Student: The target is 3-deoxy-D-manno-octulosonate 8-phosphate phosphatase KdsC from Synergistota: MIKLFAMDVDGTLTDGGVYMDGRGGEWKRFDIQDGMGIARLKASGVVIAFVSGRPSPATDQRAKDLGVDRVYNGAGDKLSVLRELAFGLGLSREEIAYMGDDVNDLPAMEWAGLGIAPANALPEVKAASDWVTNSCGGHGAVREAAERILELNASGAKGESSH

The starting nanobody, numbered sequentially along its chain, is: QVQLQESGGGLVQAGGSLRLSCAASGNLFSFYNMGWYRQAPGKEREFVAGITSDGGTDYADSVKGRFTISRDNAKNTVYLQMNSLKPEDTAVYYCAVVRGSSGDWGSNVKYWGQGTQVTVSS

The two are predicted to dock like this:
């Protein structure tokens, strides 16, 4: 049963694009469908975390809007963040999914029980993942992952006592 | 850690058949790509057969047409049906969880099993 779903932001919740105004302004585009997937996972009791190597007020705002309390915005060592979070929650690796698209996600993806890459991830990252979504980051990849995690967690009843 | 336990090995005459099973612990089996590998004495471990999470299969040329890999996600088990066995099939057979989205079975093993001995006598 997956109890923690941690994810990168740029290239996973987004398509990896940032808009810049040359004066410190920076914007990101988030997919509304991903937000619903996150909300459904939270409602089922799954902990959500955002782990970003790039500090951004847009990330903080998205987390606030979705009620995501575990935001690591500017994390240089994503595996250390993930391990500390797992320890604080009392979770084993097999209860953790991590989704990322770039090489700085590799240590966390390889350590997690379920490493997920969106379709736009680098070939090296896909090769290190357990599963690759059909959807791209910023275009439903997180929603796709969320729905399959919901199915896995709910279907424990199928294998045990659905009658 | 996911535990992988192979069974079904043993001694068999050339031309015979064996079915290997590998049971995986945990609840993530249906996401995983699974592989069978073998190692004969004095040789390097080699790929035998693989099955992706969505059911796609690959085989080493040396076993193609004789061996069949399958999986049962409800039982967290992967199987290797080995027919028309030859003395050169003698090896320790290992089950593995393999990373990646395609048939790159060569380098990305996440978890190894303990191994089961298969001996084919002439």
């Amino acid at each position: 049963m997956i109890k923690l779903f941690a994810m990168d932001v740029d290239g996973t919740l987004t398509d990896g694009g940032v808009y810049m105004d040359g004066r410190g302004g920076e914007w990101k585009r988030f997919d509304i469908q991903d937000g619903m997937g996150i909300a459904r996972l939270k409602a089922s009791g799954v902990v959500i975390a955002f782990v970003s190597g790039r500090p951004s007020p847009a990330t903080d705002q998205r987390a606030k809007d979705l009620g995501v309390d575990r935001v690591y915005n500017g994390a240089g060592d994503k595996l250390s963040v993930l391990r500390e979070l797992a320890f604080g929650l009392g979770l084993s690796r097999e209860e953790i999914a991590y989704m990322g698209d770039d090489v700085n996600d590799l240590p966390a993806m390889e350590w997690a029980g379920l490493g997920i890459a969106p379709a736009n991830a680098l070939p090296e990252v896909k090769a290190a993942s357990d599963w690759v979504t059909n959807s791209c980051g910023g275009h439903g990849a997180v929603r796709e992952a969320a729905e399959r995690i919901l199915e896995l967690n709910a279907s424990g009843a199928k294998g045990e006592s659905s009658h | 850690q996911v535990q992988l336990q192979e069974s079904g090995g043993g001694l068999v005459q050339a031309g015979g058949s064996l079915r290997l099973s590998c049971a995986a612990s945990g609840n993530l089996f249906s996401f995983y790509n699974m592989g069978w590998y073998r190692q004969a004495p004095g040789k390097e471990r080699e790929f035998v057969a693989g099955i992706t999470s969505d059911g796609g299969t690959d085989y080493a040329d040396s076993v193609k047409g004789r061996f069949t890999i399958s999986r049962d996600n409800a039982k967290n088990t992967v199987y290797l049906q080995m027919n028309s066995l030859k003395p050169e099939d003698t090896a320790v057979y290992y089950c593995a969880v393999v990373r990646g989205s395609s048939g790159d079975w060569g380098s990305n093993v996440k978890y190894w099993g303990q191994g089961t001995q298969v001996t084919v006598s002439s």

Tutor: Every structure and binding outcome here is a prediction, with nothing measured.

Student: In the first trial, are the binder replacements tyrosine 32 to arginine and serine 101 to isoleucine likely to reinforce the interaction?

Tutor: No, they likely undermine it, so the starting design remains the template. In CDR1, Tyr32 hydrogen-bonds to the target's Gly113 backbone and rests against Asp130. Arginine keeps that bond and adds salt bridges to Glu94 and Asp130. In CDR3, either side chain at 101 meets the target's Val132. Binder Gln1 loses its backbone hydrogen bond to target Glu94. Neither replacement can be blamed alone.

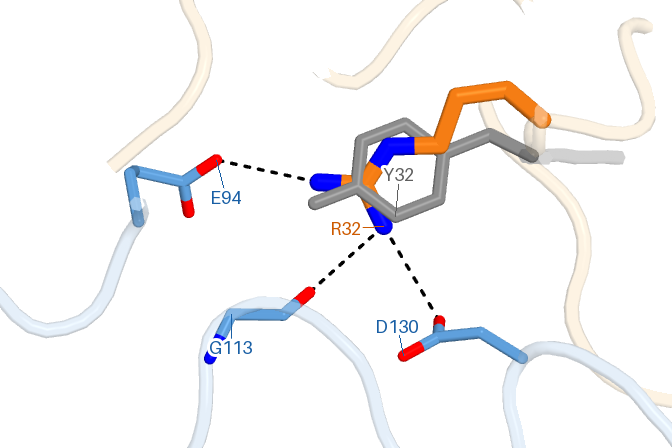
Tyrosine 32 to arginine near Glu94, Gly113 and Asp130, with the old side chain gray, the new one orange and target residues blue. Each close-up shows one of several predicted models, with close polar atoms joined by dashes; the description keeps to bonds found in a majority of the models.

Student: Where does leucine 28 to lysine land relative to the template?

Tutor: Far below it, as predicted. Leu28 in CDR1 nestles against the target's Ile2, Glu94 and Gly113. With lysine, the binder cannot be placed reliably, which may mean a charge suits this partly nonpolar spot poorly.

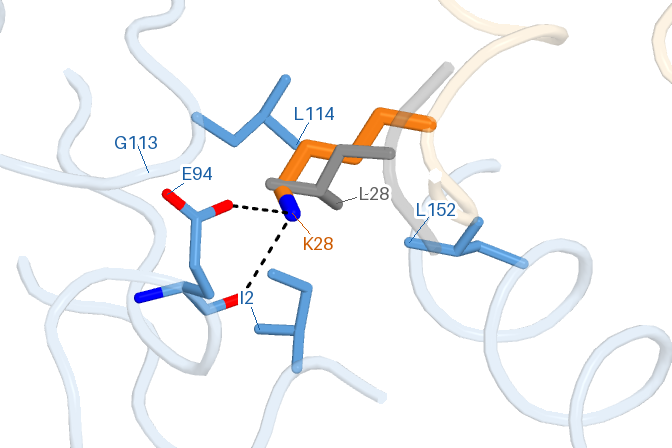
Leucine 28 to lysine, with target Ile2, Glu94 and Gly113.

Student: Is asparagine 108 to valine predicted to give the better binder?

Tutor: Yes, predicted better, and it becomes the template. Asn108 in CDR3 hydrogen-bonds to the target's Ala127 backbone, whereas valine only grazes that residue. Binder Gln1 also loses its bond to target Glu94. These contacts do not explain the gain.

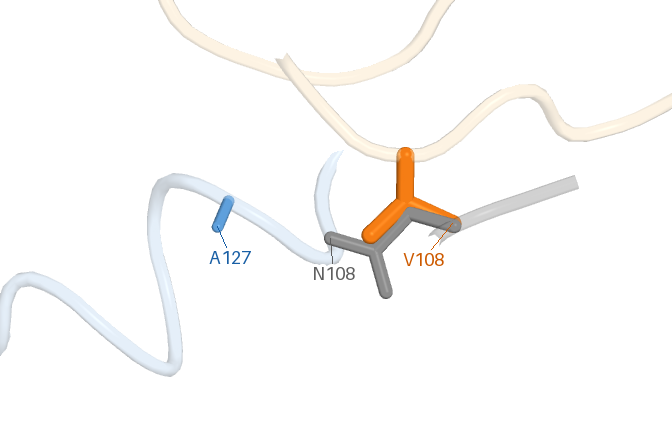
Asparagine 108 to valine, beside target Ala127.

Student: How would you categorise asparagine 33 to tyrosine?

Tutor: As strongly affinity-reducing in the prediction. Asn33 in CDR1 only brushes the target's Asp130, yet tyrosine leaves no dependable model of the complex. Perhaps the ring needs more room than there is.

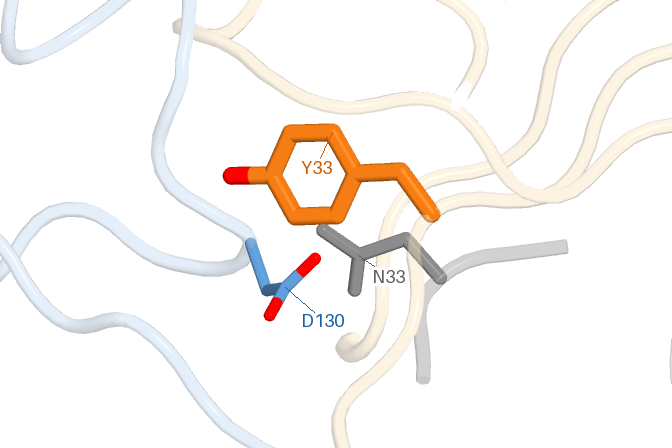
Asparagine 33 to tyrosine, beside target Asp130.

Student: Does glycine 100 to tryptophan sacrifice binding strength?

Tutor: No, predicted strength improves, and the template takes it on. Gly100 in CDR3 forms a backbone-to-backbone hydrogen bond with the target's Ser129. Tryptophan retains it and lays its rings against Lys126, Trp131 and Val132, plausibly burying nonpolar surface that glycine cannot cover.

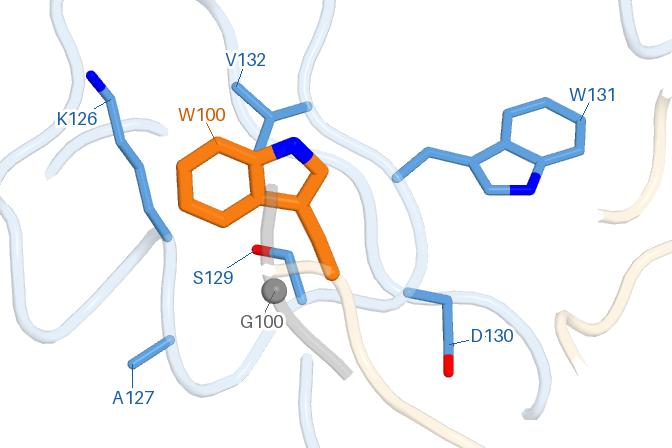
Glycine 100 to tryptophan, with target Lys126, Ser129, Trp131 and Val132.

Student: Is glycine 106 to aspartate likely to reinforce the interaction?

Tutor: No, it likely leaves it about as is, and the template keeps glycine. Neither residue at this CDR3 position makes lasting contact with the target, which may be why the charge matters little.

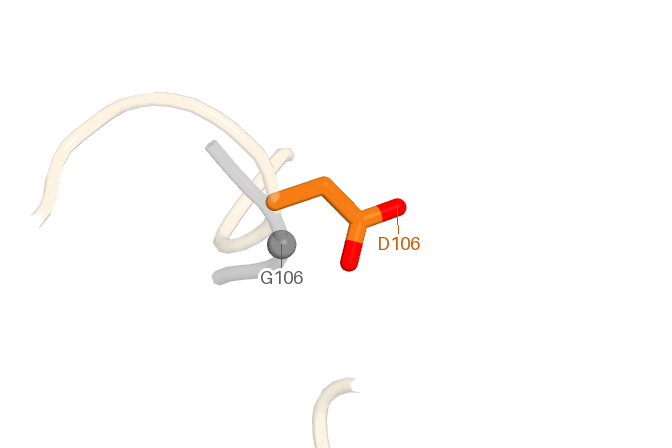
Glycine 106 to aspartate, with no target residue close enough to draw.

Student: Where does a variant with serine 30 to glycine and serine 101 to threonine land?

Tutor: Above the template in predicted binding, so both carry forward. Position 30 in CDR1 just skims the target's Leu152 before and after, and position 101 now has no persistent target contact as either residue. The contacts offer no explanation, and the credit cannot be divided.

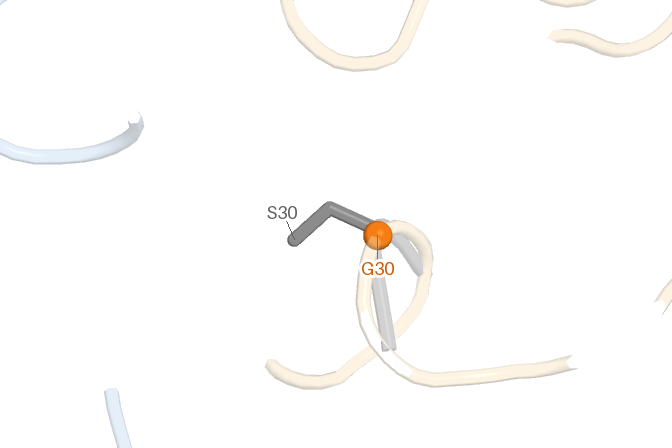
Serine 30 to glycine, with no target residue close enough to draw.

Student: Is tyrosine 32 to asparagine predicted to bind better?

Tutor: No, predicted far worse. Tyrosine's hydrogen bond to the target's Gly113 and its contact with Asp130 both vanish, probably because asparagine is too short. Binder Phe31 also gains contact with target Ile149 but loses its backbone hydrogen bond to Trp131.

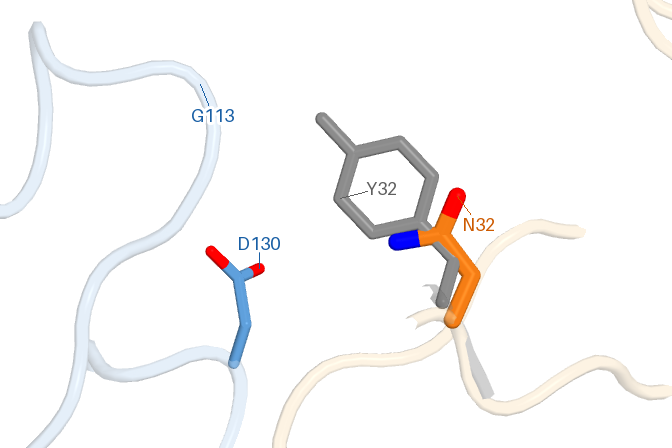
Tyrosine 32 to asparagine, with target Gly113 and Asp130.

Student: Which category fits phenylalanine 31 to glutamate?

Tutor: Affinity-reducing, by a large predicted margin. Phe31 in CDR1 sits among the target's Ile2, Leu114, Trp131 and Leu152. Glutamate still touches the last two, hydrogen-bonds to Trp131 and forms a salt bridge with Arg148, but gives up Ile2 and Leu114. Binder Leu28 and Trp100 also lose target Ile2 and Trp131, respectively. The polar gains apparently cannot repay the loss of hydrophobic packing.

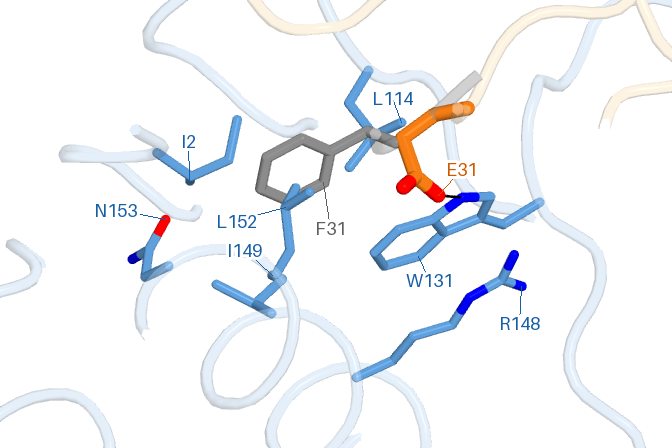
Phenylalanine 31 to glutamate, with target Ile2, Leu114, Trp131, Arg148 and Leu152.

Student: Does asparagine 27 to phenylalanine sacrifice strength?

Tutor: Yes, a great deal of predicted strength. Asn27 in CDR1 lightly touches the target's Met1, Glu94 and Glu95, while phenylalanine finds no stable partner. Binder Tyr32 picks up target Leu114, but binder Leu28 loses Glu94 and Gly113. A greasy ring at this acidic edge may unsettle the loop.

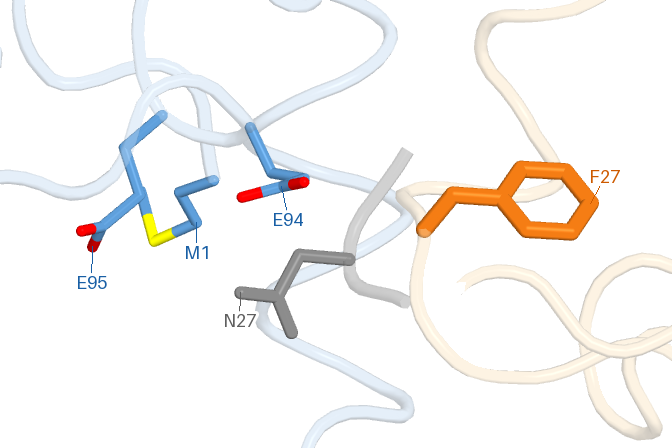
Asparagine 27 to phenylalanine, near target Met1, Glu94 and Glu95.

Student: Is glycine 30 to phenylalanine likely to reinforce the interaction?

Tutor: No, it likely undermines it severely. Glycine hardly reaches the target's Leu152, whereas phenylalanine presses against both Leu152 and Arg148. Added contact does not explain a decline, though the loop may need a small or flexible residue here.

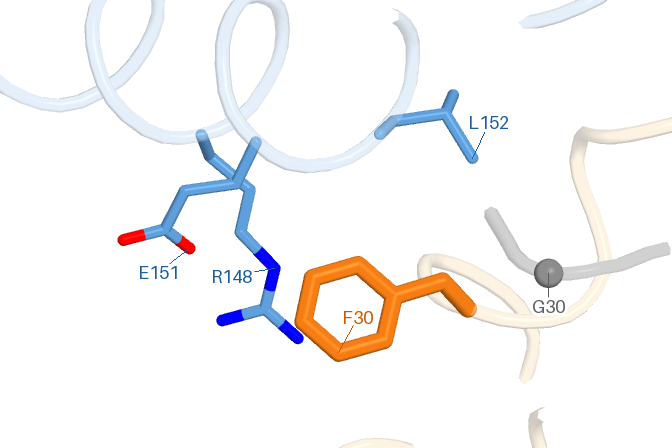
Glycine 30 to phenylalanine, with target Arg148, Glu151 and Leu152.

Student: Where do leucine 28 to histidine and phenylalanine 31 to methionine land together?

Tutor: Far below the template in the prediction. His28 touches the target's Met1 and Glu94 and hydrogen-bonds to the Met1 backbone, but leaves Ile2 and Gly113. Met31 keeps Leu114, Leu152 and the backbone bond to Trp131 and adds Gly113, but no longer lies against Ile2 or Trp131. Binder Tyr32 loses target Gly113 and Asp130, and binder Trp100 loses Trp131. The hydrophobic cluster seems to loosen, through either replacement or both.

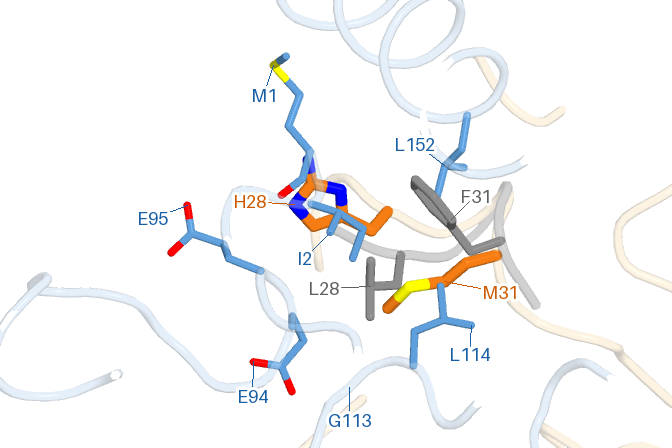
Leucine 28 to histidine and phenylalanine 31 to methionine, with target Met1, Ile2, Glu94, Gly113, Leu114 and Leu152.

Student: Is leucine 28 to arginine the better predicted binder?

Tutor: No, predicted much worse. Arginine hydrogen-bonds to the backbones of the target's Glu94 and Gly113 but abandons Ile2. Although binder Asn27 gains a bond to the target's Met1 backbone, binder Tyr32 and Trp100 suffer the same losses as in the previous trial. Leucine's nonpolar fit may help hold those residues in place.

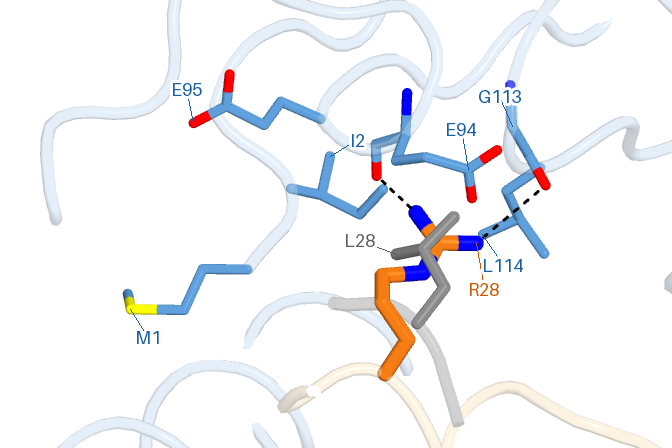
Leucine 28 to arginine, with target Met1, Ile2, Glu94 and Gly113.

Student: How would you categorise leucine 28 to glycine with tyrosine 32 to asparagine?

Tutor: As sharply affinity-reducing, by prediction. Gly28 loses the target's Ile2 and Gly113 and only grazes Glu94, which binder Asn27 now leans on. Asn32 loses the Gly113 hydrogen bond and scarcely meets Asp130. Asn32 alone already fares far worse, so the glycine's share is unclear.

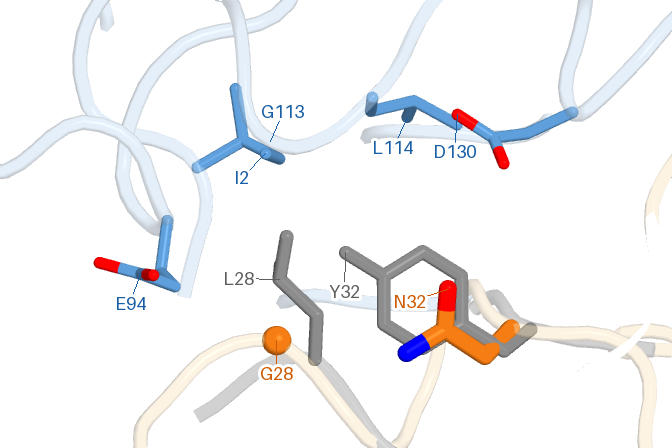
Leucine 28 to glycine and tyrosine 32 to asparagine, with target Ile2, Glu94, Gly113 and Asp130.

Student: Does tyrosine 32 to tryptophan sacrifice strength?

Tutor: Yes, predicted strength is sacrificed, though less than with asparagine. Tryptophan only brushes the target's Gly113, losing that hydrogen bond and the Asp130 contact, while binder Arg99 gains a bond to the target's Ala128 backbone. An aromatic ring alone seems insufficient; tyrosine's shape and hydroxyl probably both matter.

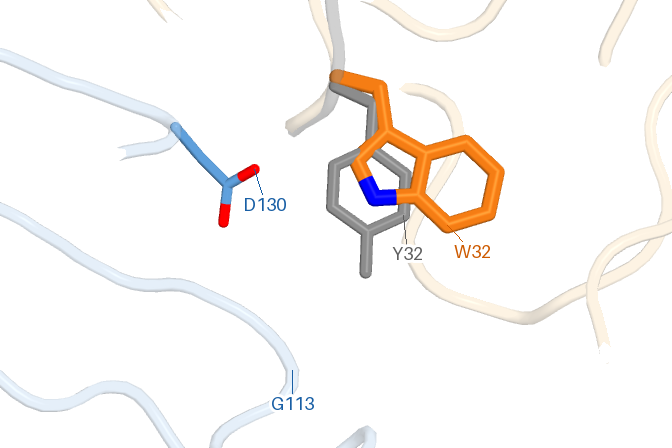
Tyrosine 32 to tryptophan, with target Gly113 and Asp130.

Student: Which design is best overall?

Tutor: The template carrying Gly30, Trp100, Thr101 and Val108. It is predicted to bind far better than the start, with a confidently modelled interface: QVQLQESGGGLVQAGGSLRLSCAASGNLFGFYNMGWYRQAPGKEREFVAGITSDGGTDYADSVKGRFTISRDNAKNTVYLQMNSLKPEDTAVYYCAVVRWTSGDWGSVVKYWGQGTQVTVSS

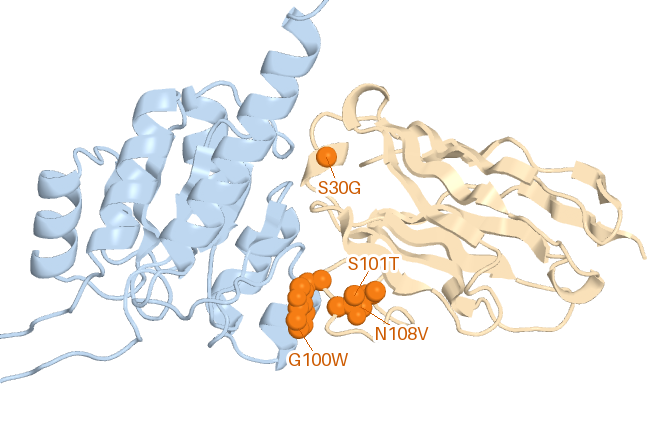
The whole final complex, with the target pale blue, the binder pale orange and side chains that differ from the start as orange spheres.

Student: What does this target want from a binder?

Tutor: The predictions favor hydrophobic side chains at binder positions 28, 31 and 100: leucine against the target's Ile2 and Gly113, phenylalanine among Ile2, Leu114, Trp131 and Leu152, and tryptophan across Lys126, Trp131 and Val132. At binder position 32 they favor tyrosine, bonded to the target's Gly113 backbone.

Polar contacts support this core. Binder Asn33 bonds to the target's Asp130 backbone and binder Ser53 to Arg148, while binder Lys110 bonds to the Gly113 backbone and forms a salt bridge with Asp130. No trial replaces Ser53 or Lys110.

The predictions also favor valine over asparagine at 108, and Gly30 with Thr101 as a pair, for reasons the contacts leave open. They argue against aromatic bulk at 27, 30 and 33, and against charges at 28 or 31, even when these bring new hydrogen bonds or a salt bridge.